User: The target is the bacterial protein Excinuclease ABC, C subunit-like.

Target sequence: MSRSYDVYILASRYRGTLYVGVTNDLPRRIAEHKAGAADGFTKKYNIKILVHVEEYSSILEARTREHVLKRWRRDWKIALIEKLNPDWRDLSNDL

Starting nanobody: EVQLVESGGGLVQPGGSLRLSCAASGFLLFYRIMSWVRQAPGKGLEWIGRIGTNGITDYNPSLESLVTISRDNSKNTLYLQMNSLRAEDTATYYCARGKSSSPSEPLKADYWGQGTTVTVSS

Co-folded model of the target and the binder:
């Protein structure tokens, strides 16, 4: 079975603290973050709102993109989010 | 619920052009890899191409000069522009969501539309 990979950005709130991740099962991973069962950093800072998603068919492409986004300035990540999601809606219900 | 509805098919003369649409509901298509696939009568599925979340397109090499995939985020709609149509382009055209949208595995998409039929007839 072919796999897909999602590079995603979580936020604590509108223009809040950001977290960049990558996964092969986005619904499950987001549920883990919302339950505080996924990552100590996102649990500690209540980073649970899915505000951006990029889907890839290659783990190499996804990991490369994740690395790039983690190095981006905060204002560049905010601009990326707001291009498609200006209201910072929780996209987890649109998956 | 996730739905994909293709439209814009019909009868077209050889050499003509046609733009197909795929209206998506229940999800935001620009956050997903989206694909076009076709099936000629009595034939298997043929992958046409895909568009990724960053807008980068990837096409079946045999069709690359004839097709363009695009989307309109404000309408949550995917498009397939086809030019210089030939009788062998007669097929049912489907839009599909998911990772199986590749030249080697066009059937692995998670969601499919019902299809729209294009007939190229002299």
């Amino acid at each position: 079975m072919s796999r897909s990979y999602d590079v995603y950005i979580l936020a604590s709130r509108y223009r809040g603290t950001l977290y960049v991740g990558v996964t092969n099962d986005l619904p499950r991973r987001i549920a883990e973050h919302k339950a505080g069962a996924a990552d100590g950093f996102t649990k500690k800072y209540n980073i649970k709102i899915l505000v951006h998603v990029e889907e890839y068919s290659s783990i190499l492409e996804a990991r490369t993109r994740e690395h790039v986004l983690k190095r981006w300035r905060r204002d560049w990540k905010i601009a990326l989010i707001e291009k498609l999601n200006p209201d910072w809606r929780d996209l987890s219900n649109d998956l | 619920e996730v739905q994909l509805v293709e439209s814009g098919g019909g009868l077209v003369q050889p050499g003509g052009s046609l733009r197909l649409s795929c209206a998506a509901s229940g999800f935001l298509l620009f956050y997903r890899i989206m694909s076009w696939v076709r099936q000629a009568p009595g034939k298997g599925l043929e992958w046409i191409g895909r568009i990724g979340t960053n807008g980068i397109t990837d096409y079946n090499p045999s069709l690359e000069s004839l097709v363009t995939i695009s989307r309109d985020n404000s309408k949550n709609t995917l498009y397939l522009q086809m030019n210089s149509l030939r009788a062998e382009d007669t097929a049912t055209y489907y839009c599909a969501r998911g990772k199986s949208s590749s030249p080697s595995e066009p059937l692995k998409a998670d969601y499919w539309g019902q299809g729209t039929t294009v007939t190229v007839s002299s």

Reply: Every structure and binding effect here is a model's prediction, presumably a reasonable guess but not a measurement.

User: What do F27E and R32Q do to the nanobody?

Reply: Predicted binding is reduced. Binder F27 lightly contacts target D94, while R32 grazes target D6, E55 and L95. The mutant cannot be placed reliably. Adding an acid and removing a positive charge plausibly suits these acidic neighbours poorly.

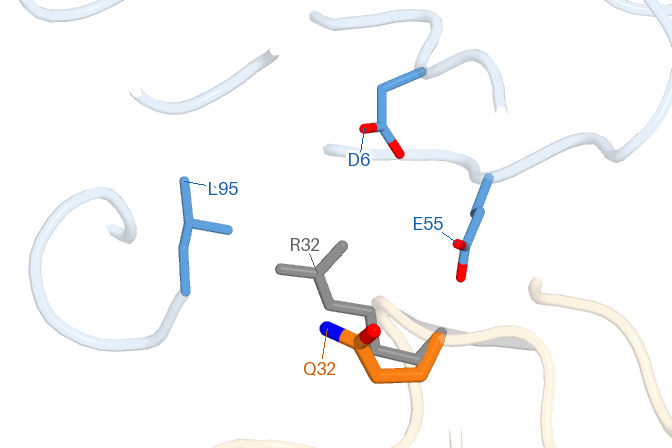
R32Q is overlaid on the earlier pose near target D6, E55 and L95, with the old side chain gray, the new one orange and target residues blue. These views use one predicted model apiece and draw its polar contacts as dashes; some don't hold up in repeat predictions, and the text doesn't count them.

User: What about Y31Q with I33N?

Reply: The predicted effect is negative. Binder Y31 rests against target V53, L84 and L91, and I33 lies along target E55, Y56 and S57, with a backbone hydrogen bond to E55. The polar replacements leave no dependable binding mode, perhaps because hydrophobic packing is lost.

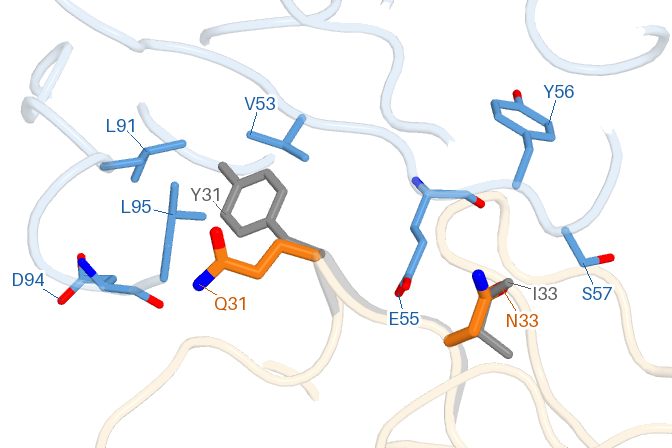
Y31Q and I33N are overlaid on the earlier pose near target V53, E55, Y56 and L91.

User: And N54T with G98A?

Reply: This candidate reduces predicted binding. Binder N54 and G98 only brush target Y56 and E55, respectively. Such slight contacts do not explain why the mutant's placement becomes uncertain.

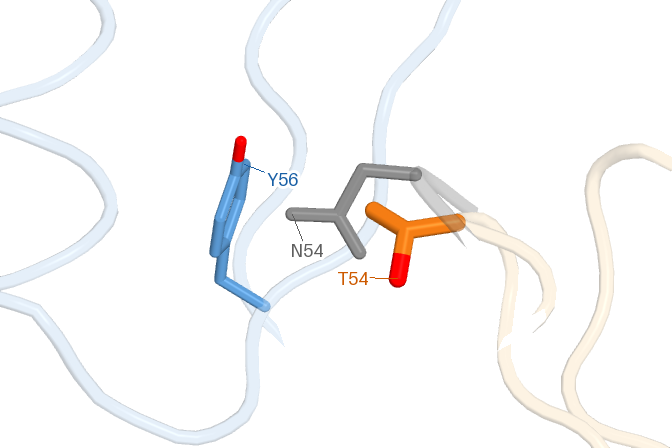
N54T is shown beside target Y56.

User: How do R32A and G98Y fare?

Reply: Predicted binding is reduced, so the starting nanobody remains the best design so far. Alanine removes the charge near target D6 and E55, and tyrosine may crowd E55 where glycine had no side chain. No trustworthy complex emerges to check either idea.

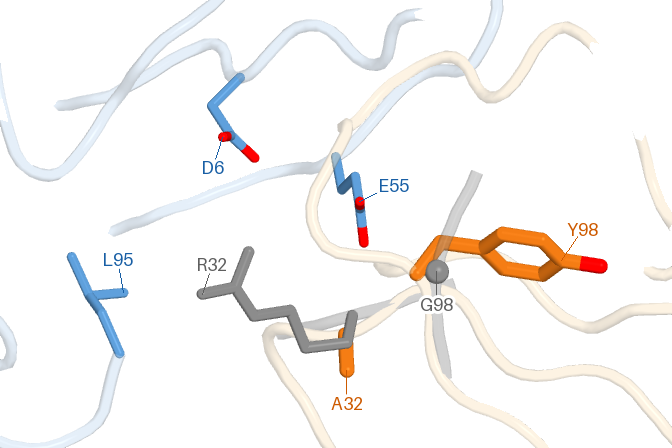
R32A and G98Y are overlaid on the earlier pose near target D6, E55 and L95.

User: What happens with L28Y, K99W and S102E?

Reply: Predicted binding is improved, and all three carry forward. Binder L28 lay against target D94, whereas Y28 hydrogen-bonds to target R89 and touches L91. W99 keeps lysine's contacts with target S2, R3 and S4 and adds S57, plausibly through its broad ring. Binder position 102 has no lasting contact either way.

Elsewhere, binder R32 gains a salt bridge to target E55, and binder N73 meets target L84. No single mutation can take the credit.

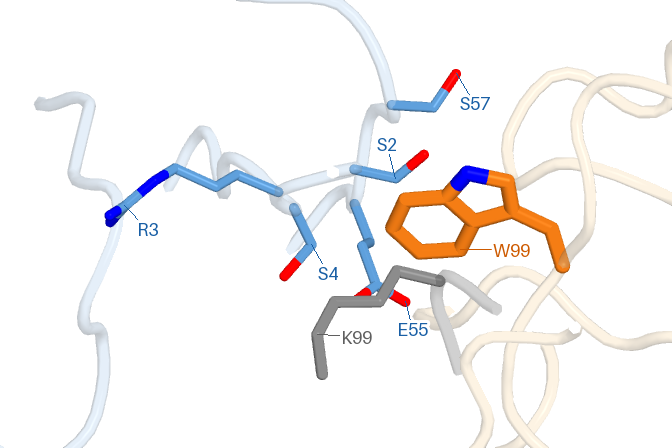
K99W is shown near target S2, R3, S4 and S57, with the old binder overlaid on the new pose.

User: From there, what do N54L and P103D do?

Reply: The predicted effect is strongly negative. Neither original residue contacts the target steadily in the best design so far, yet the mutant has no convincing placement. The contacts offer no explanation, though losing a rigid proline could reshape the CDR3 loop.

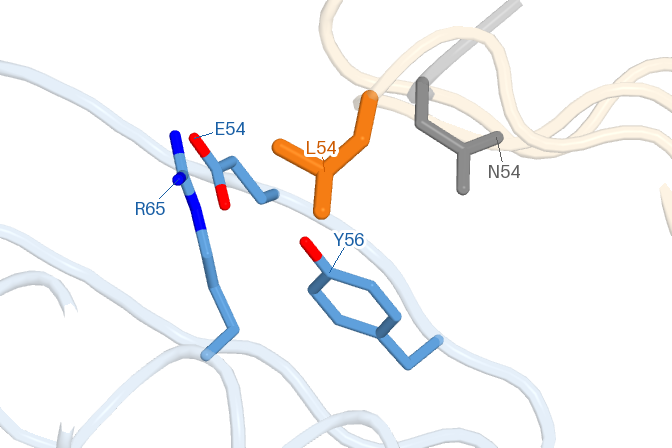
N54L is shown near target E54, Y56 and R65.

User: What about Y31T, I33M and T53V?

Reply: Predicted binding is greatly reduced. Binder Y31, I33 and T53 all hydrogen-bond with target E55, the first two through their backbones. Valine lacks the hydroxyl of T53, threonine at 31 offers less hydrophobic surface, and methionine changes the shape at 33. Any of these might matter, but the new contacts are uncertain.

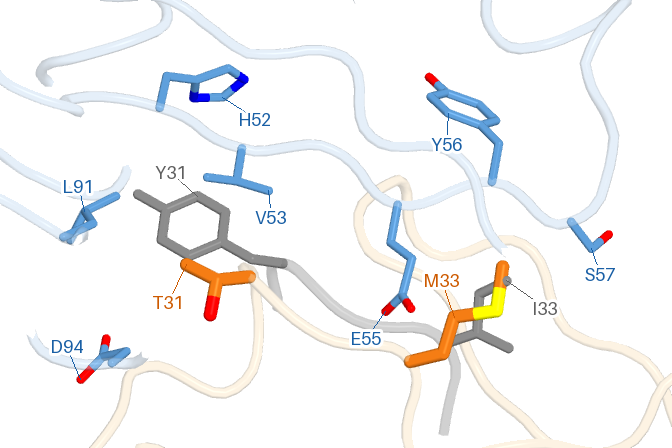
Y31T and I33M are shown near target V53, E55, Y56 and L91.

User: And Y31D with R32K?

Reply: This pair sharply reduces predicted binding. Aspartate puts a charge where binder Y31 meets a hydrophobic patch, which is probably costly. Lysine stays positive but may not reproduce the salt bridges from R32 to target D6 and E55. The mutant has no reliable fit.

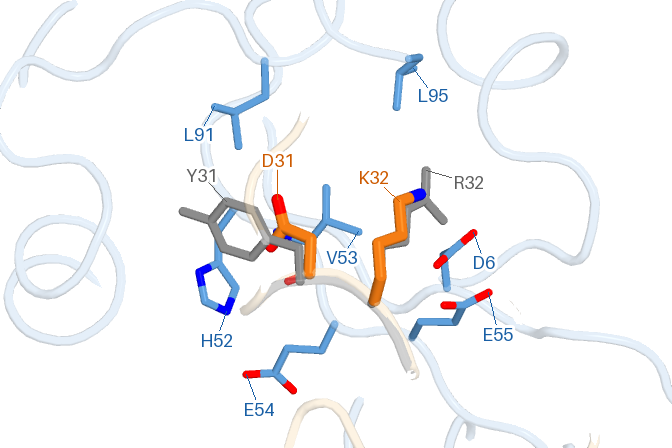
Y31D and R32K are overlaid on the earlier pose near target D6, V53, E55 and L91.

User: How do G26K, R32H and I33L fare?

Reply: Their predicted effect is strongly negative. Binder G26 only grazes target D94, so the other changes seem likelier causes. Histidine is mostly neutral and a poor substitute in arginine's salt bridges, while leucine branches differently from the isoleucine lying along target E55 to S57. Where this candidate sits is unclear.

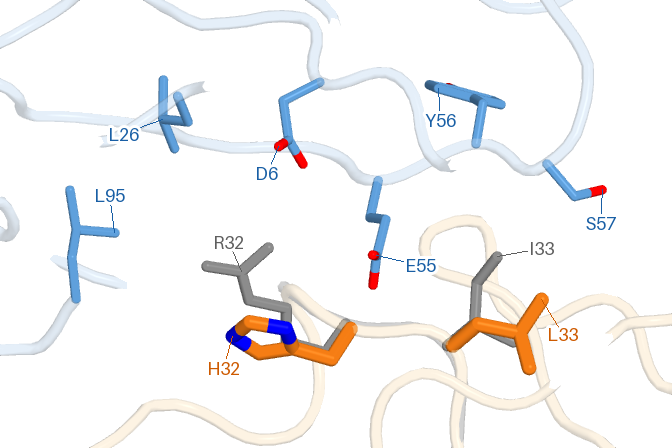
R32H and I33L are overlaid on the earlier pose near target D6, E55, Y56 and S57.

User: What do Y28L and N54L do?

Reply: They improve predicted binding, and both are kept. The restored binder L28 trades tyrosine's contacts with target R89 and L91 for packing and a backbone-to-backbone hydrogen bond with D94. Binder L54 now leans on target E54, perhaps along its nonpolar stem. Packing between binder T53 and target E55 is lost, as is that between binder N73 and target L84.

The earlier setback involving N54L may therefore reflect P103D, or the pairing with Y28.

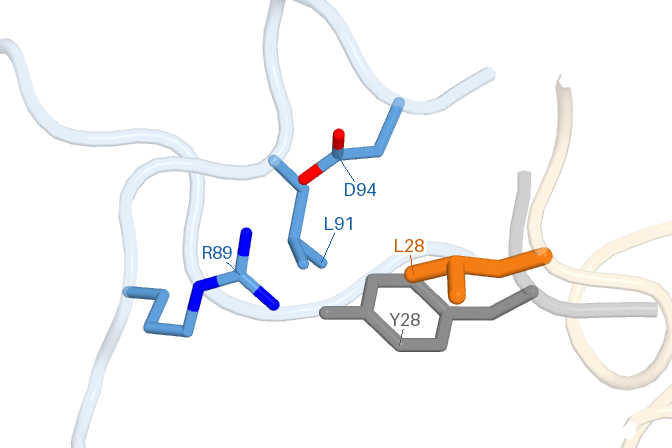
Y28L is shown near target R89, L91 and D94.

User: What about W99G with S104G?

Reply: Predicted binding is reduced. Binder W99 covers target R3, S4 and S57, and glycine holds none of them. The backbone bond from binder L28 to target D94 also disappears. Position 104 makes no steady contact before or after, so the missing ring is the likelier cause.

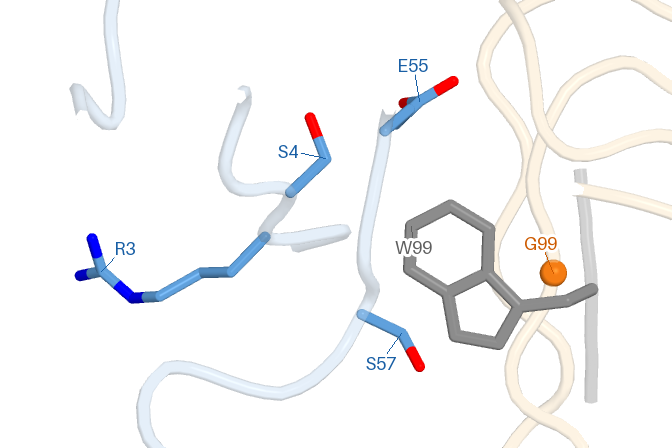
W99G is shown near target R3, S4, E55 and S57.

User: And G26L with L107I?

Reply: The predicted effect is positive, making this the best design so far. Neither binder position has a lasting target contact before or after, so contacts do not explain the gain. An influence on loop shape is possible.

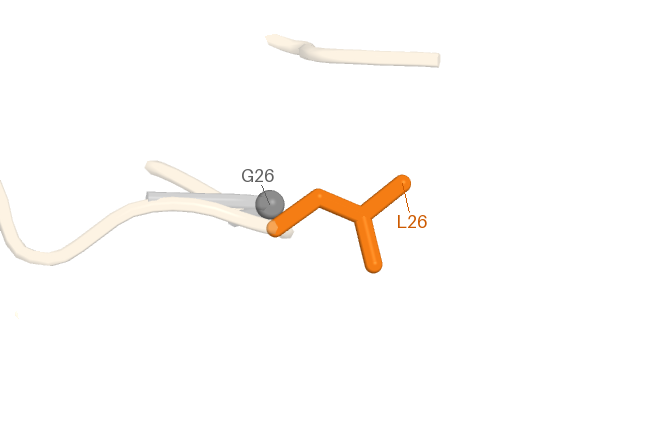
G26L is shown with no target residue close enough to draw.

User: How do L28H and K108T fare?

Reply: They reduce predicted binding. Binder H28 still touches and hydrogen-bonds to target D94, but the backbone-to-backbone bond is gone. T108 meets target S2 as lysine did. Binder Y31 also loses target L95, and binder L54 loses target E54, suggesting a wider shift in fit.

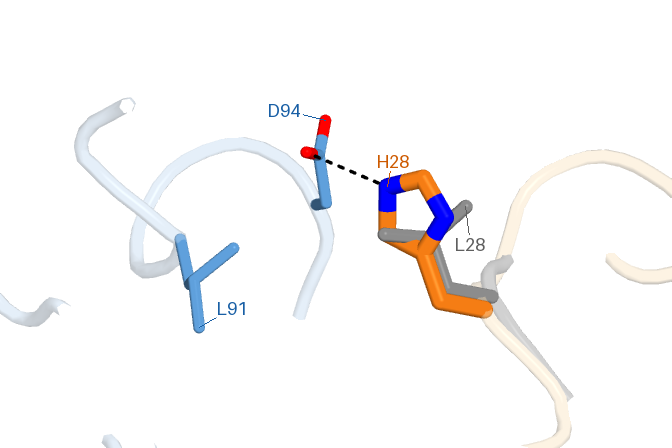
L28H is shown near target L91 and D94.

User: What happens with R32H and W99K?

Reply: Predicted binding is greatly reduced. The mutations remove the arginine that salt-bridges target E55 and the ring resting on target S2, S4 and S57, and no credible arrangement remains. The starting nanobody makes its contacts with K99 in place, which casts suspicion on R32H without isolating it.

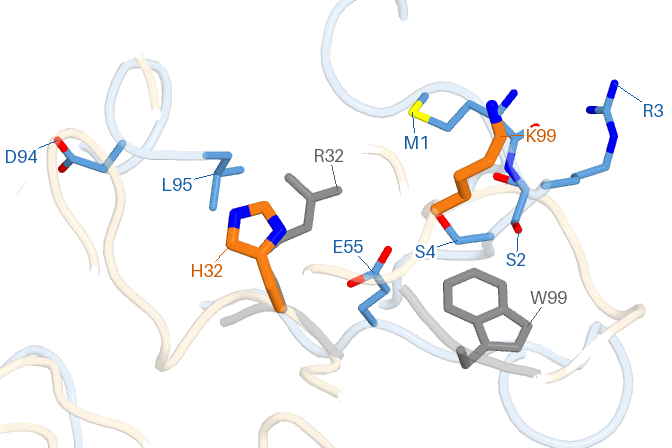
W99K and R32H are overlaid on the earlier pose near target S2, S4 and E55.

User: What about I56V with W99G?

Reply: The predicted effect is negative. Binder position 56 has no steady contact with either side chain. G99 gives up tryptophan's contacts with target S2, S4 and S57, and binder I33 also loses S57. Both candidates containing W99G thus point to the value of a large side chain here.

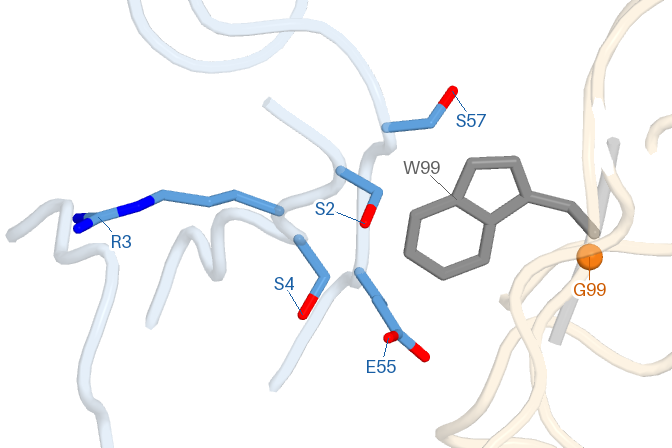
W99G is shown near target S2, R3, S4 and S57.

User: And Y31W with K108R?

Reply: Predicted binding is reduced. Binder W31 keeps target V53 and L95 and gains target L26 and a backbone bond with E55, but leaves L84 and L91. R108 retains the contact with target S2. Although binder F30 picks up target L91, binder L28 loses its backbone bond to D94 and R32 its salt bridge to E55. The larger ring may displace its neighbours.

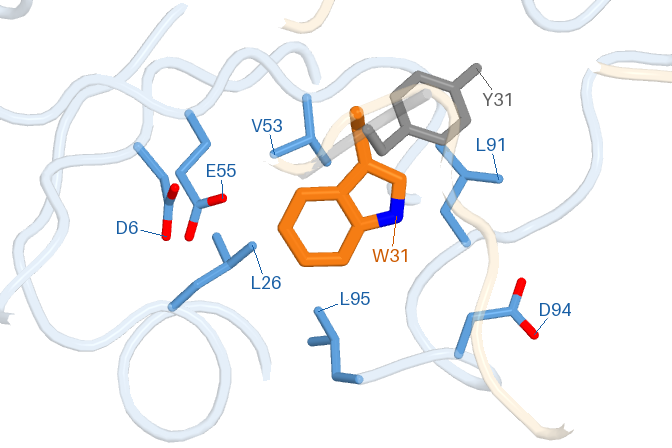
Y31W is shown near target L26, V53, E55, L91 and L95.

User: What do I33D and L54G do?

Reply: They have a strongly negative predicted effect. Aspartate replaces the isoleucine lying along target E55, Y56 and S57, where it could be repelled by E55. Glycine removes the side chain touching target E54. The resulting complex is too uncertain to describe.

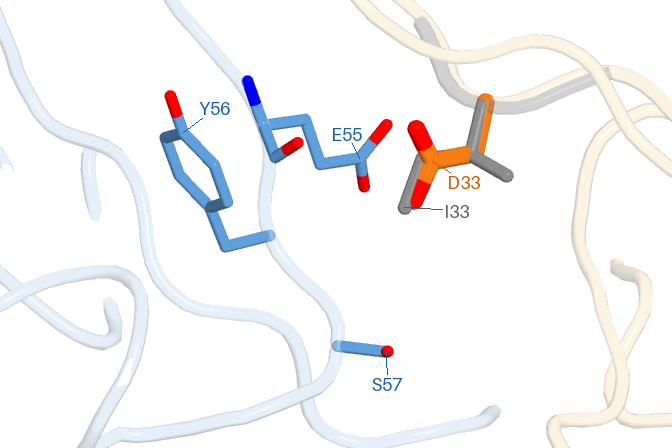
I33D is overlaid on the earlier pose near target E55, Y56 and S57.

User: How about L28Y with L54M?

Reply: Predicted binding is sharply reduced. Binder Y28 hydrogen-bonds to target R89 and touches R89, L91 and D94, but lacks leucine's backbone bond to D94. M54 keeps target E54 and adds L80, while binder Y31 loses target L95. New contacts need not mean a better fit. Y28 appeared in an improved candidate alongside N54, so its effect may depend on the surrounding sequence.

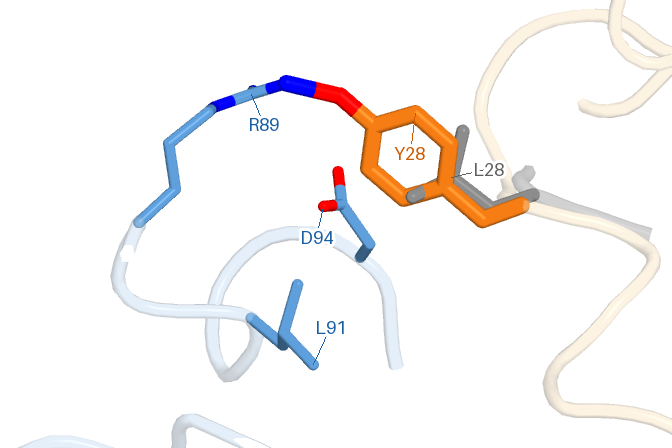
L28Y is shown near target R89, L91 and D94.

User: What about I33N and T53L?

Reply: The predicted effect is strongly negative. Asparagine puts a polar group where binder I33 rests along target E55 to S57. Binder T53 touches target E54 and hydrogen-bonds to the E55 backbone, a bond leucine's side chain cannot make. Either loss could explain why the mutant finds no clear position.

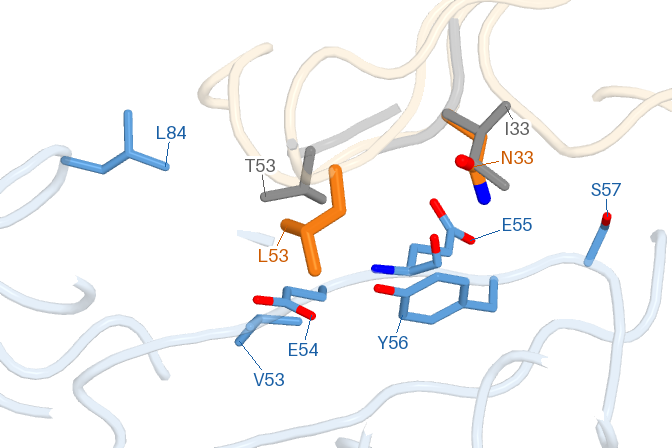
I33N and T53L are overlaid on the earlier pose near target E54, E55, Y56 and S57.

User: Which design is best overall?

Reply: It carries G26L, N54L, K99W, S102E and L107I, with position 28 back at leucine. Predicted binding is greatly improved over the start, with moderate confidence in the modelled interface.

Final nanobody: EVQLVESGGGLVQPGGSLRLSCAASLFLLFYRIMSWVRQAPGKGLEWIGRIGTLGITDYNPSLESLVTISRDNSKNTLYLQMNSLRAEDTATYYCARGWSSEPSEPIKADYWGQGTTVTVSS

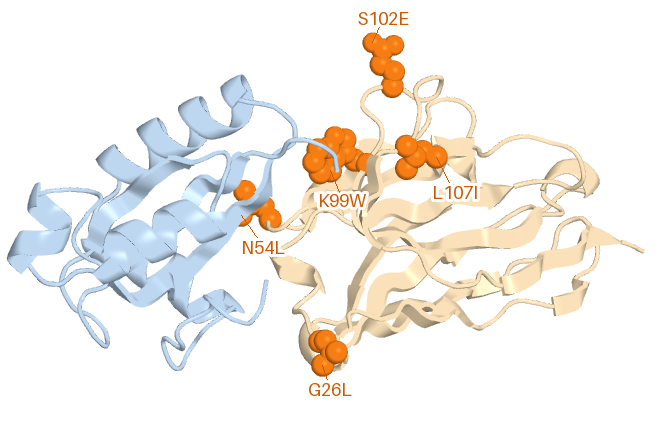
The whole final complex shows the target in pale blue and the binder in pale orange, with side chains that differ from the start as orange spheres.

User: What does this target want from a binder?

Reply: The predictions favor a grip on the strand around target E55. Binder R32 supplies a salt bridge, I33 branched hydrophobic packing and a backbone bond, and T53 a small hydrogen-bonding side chain. Beside them, binder L54 rests on target E54, and binder R50 hydrogen-bonds to target S57.

They also favor aromatic cover, with binder F30 and Y31 on the hydrophobic patch of target V53, L84, L91 and L95, and binder W99 spanning target S2, S4 and S57. In the best design, leucine at binder position 28 holds target D94 through packing and a backbone bond.

Because mutations come in groups, individual preferences remain inferences. The predictions argue against replacing binder R32, making I33 polar, shrinking or enlarging Y31, removing the hydroxyl of T53 or the ring of W99, and gaining new contacts at the expense of those with target E55 and D94.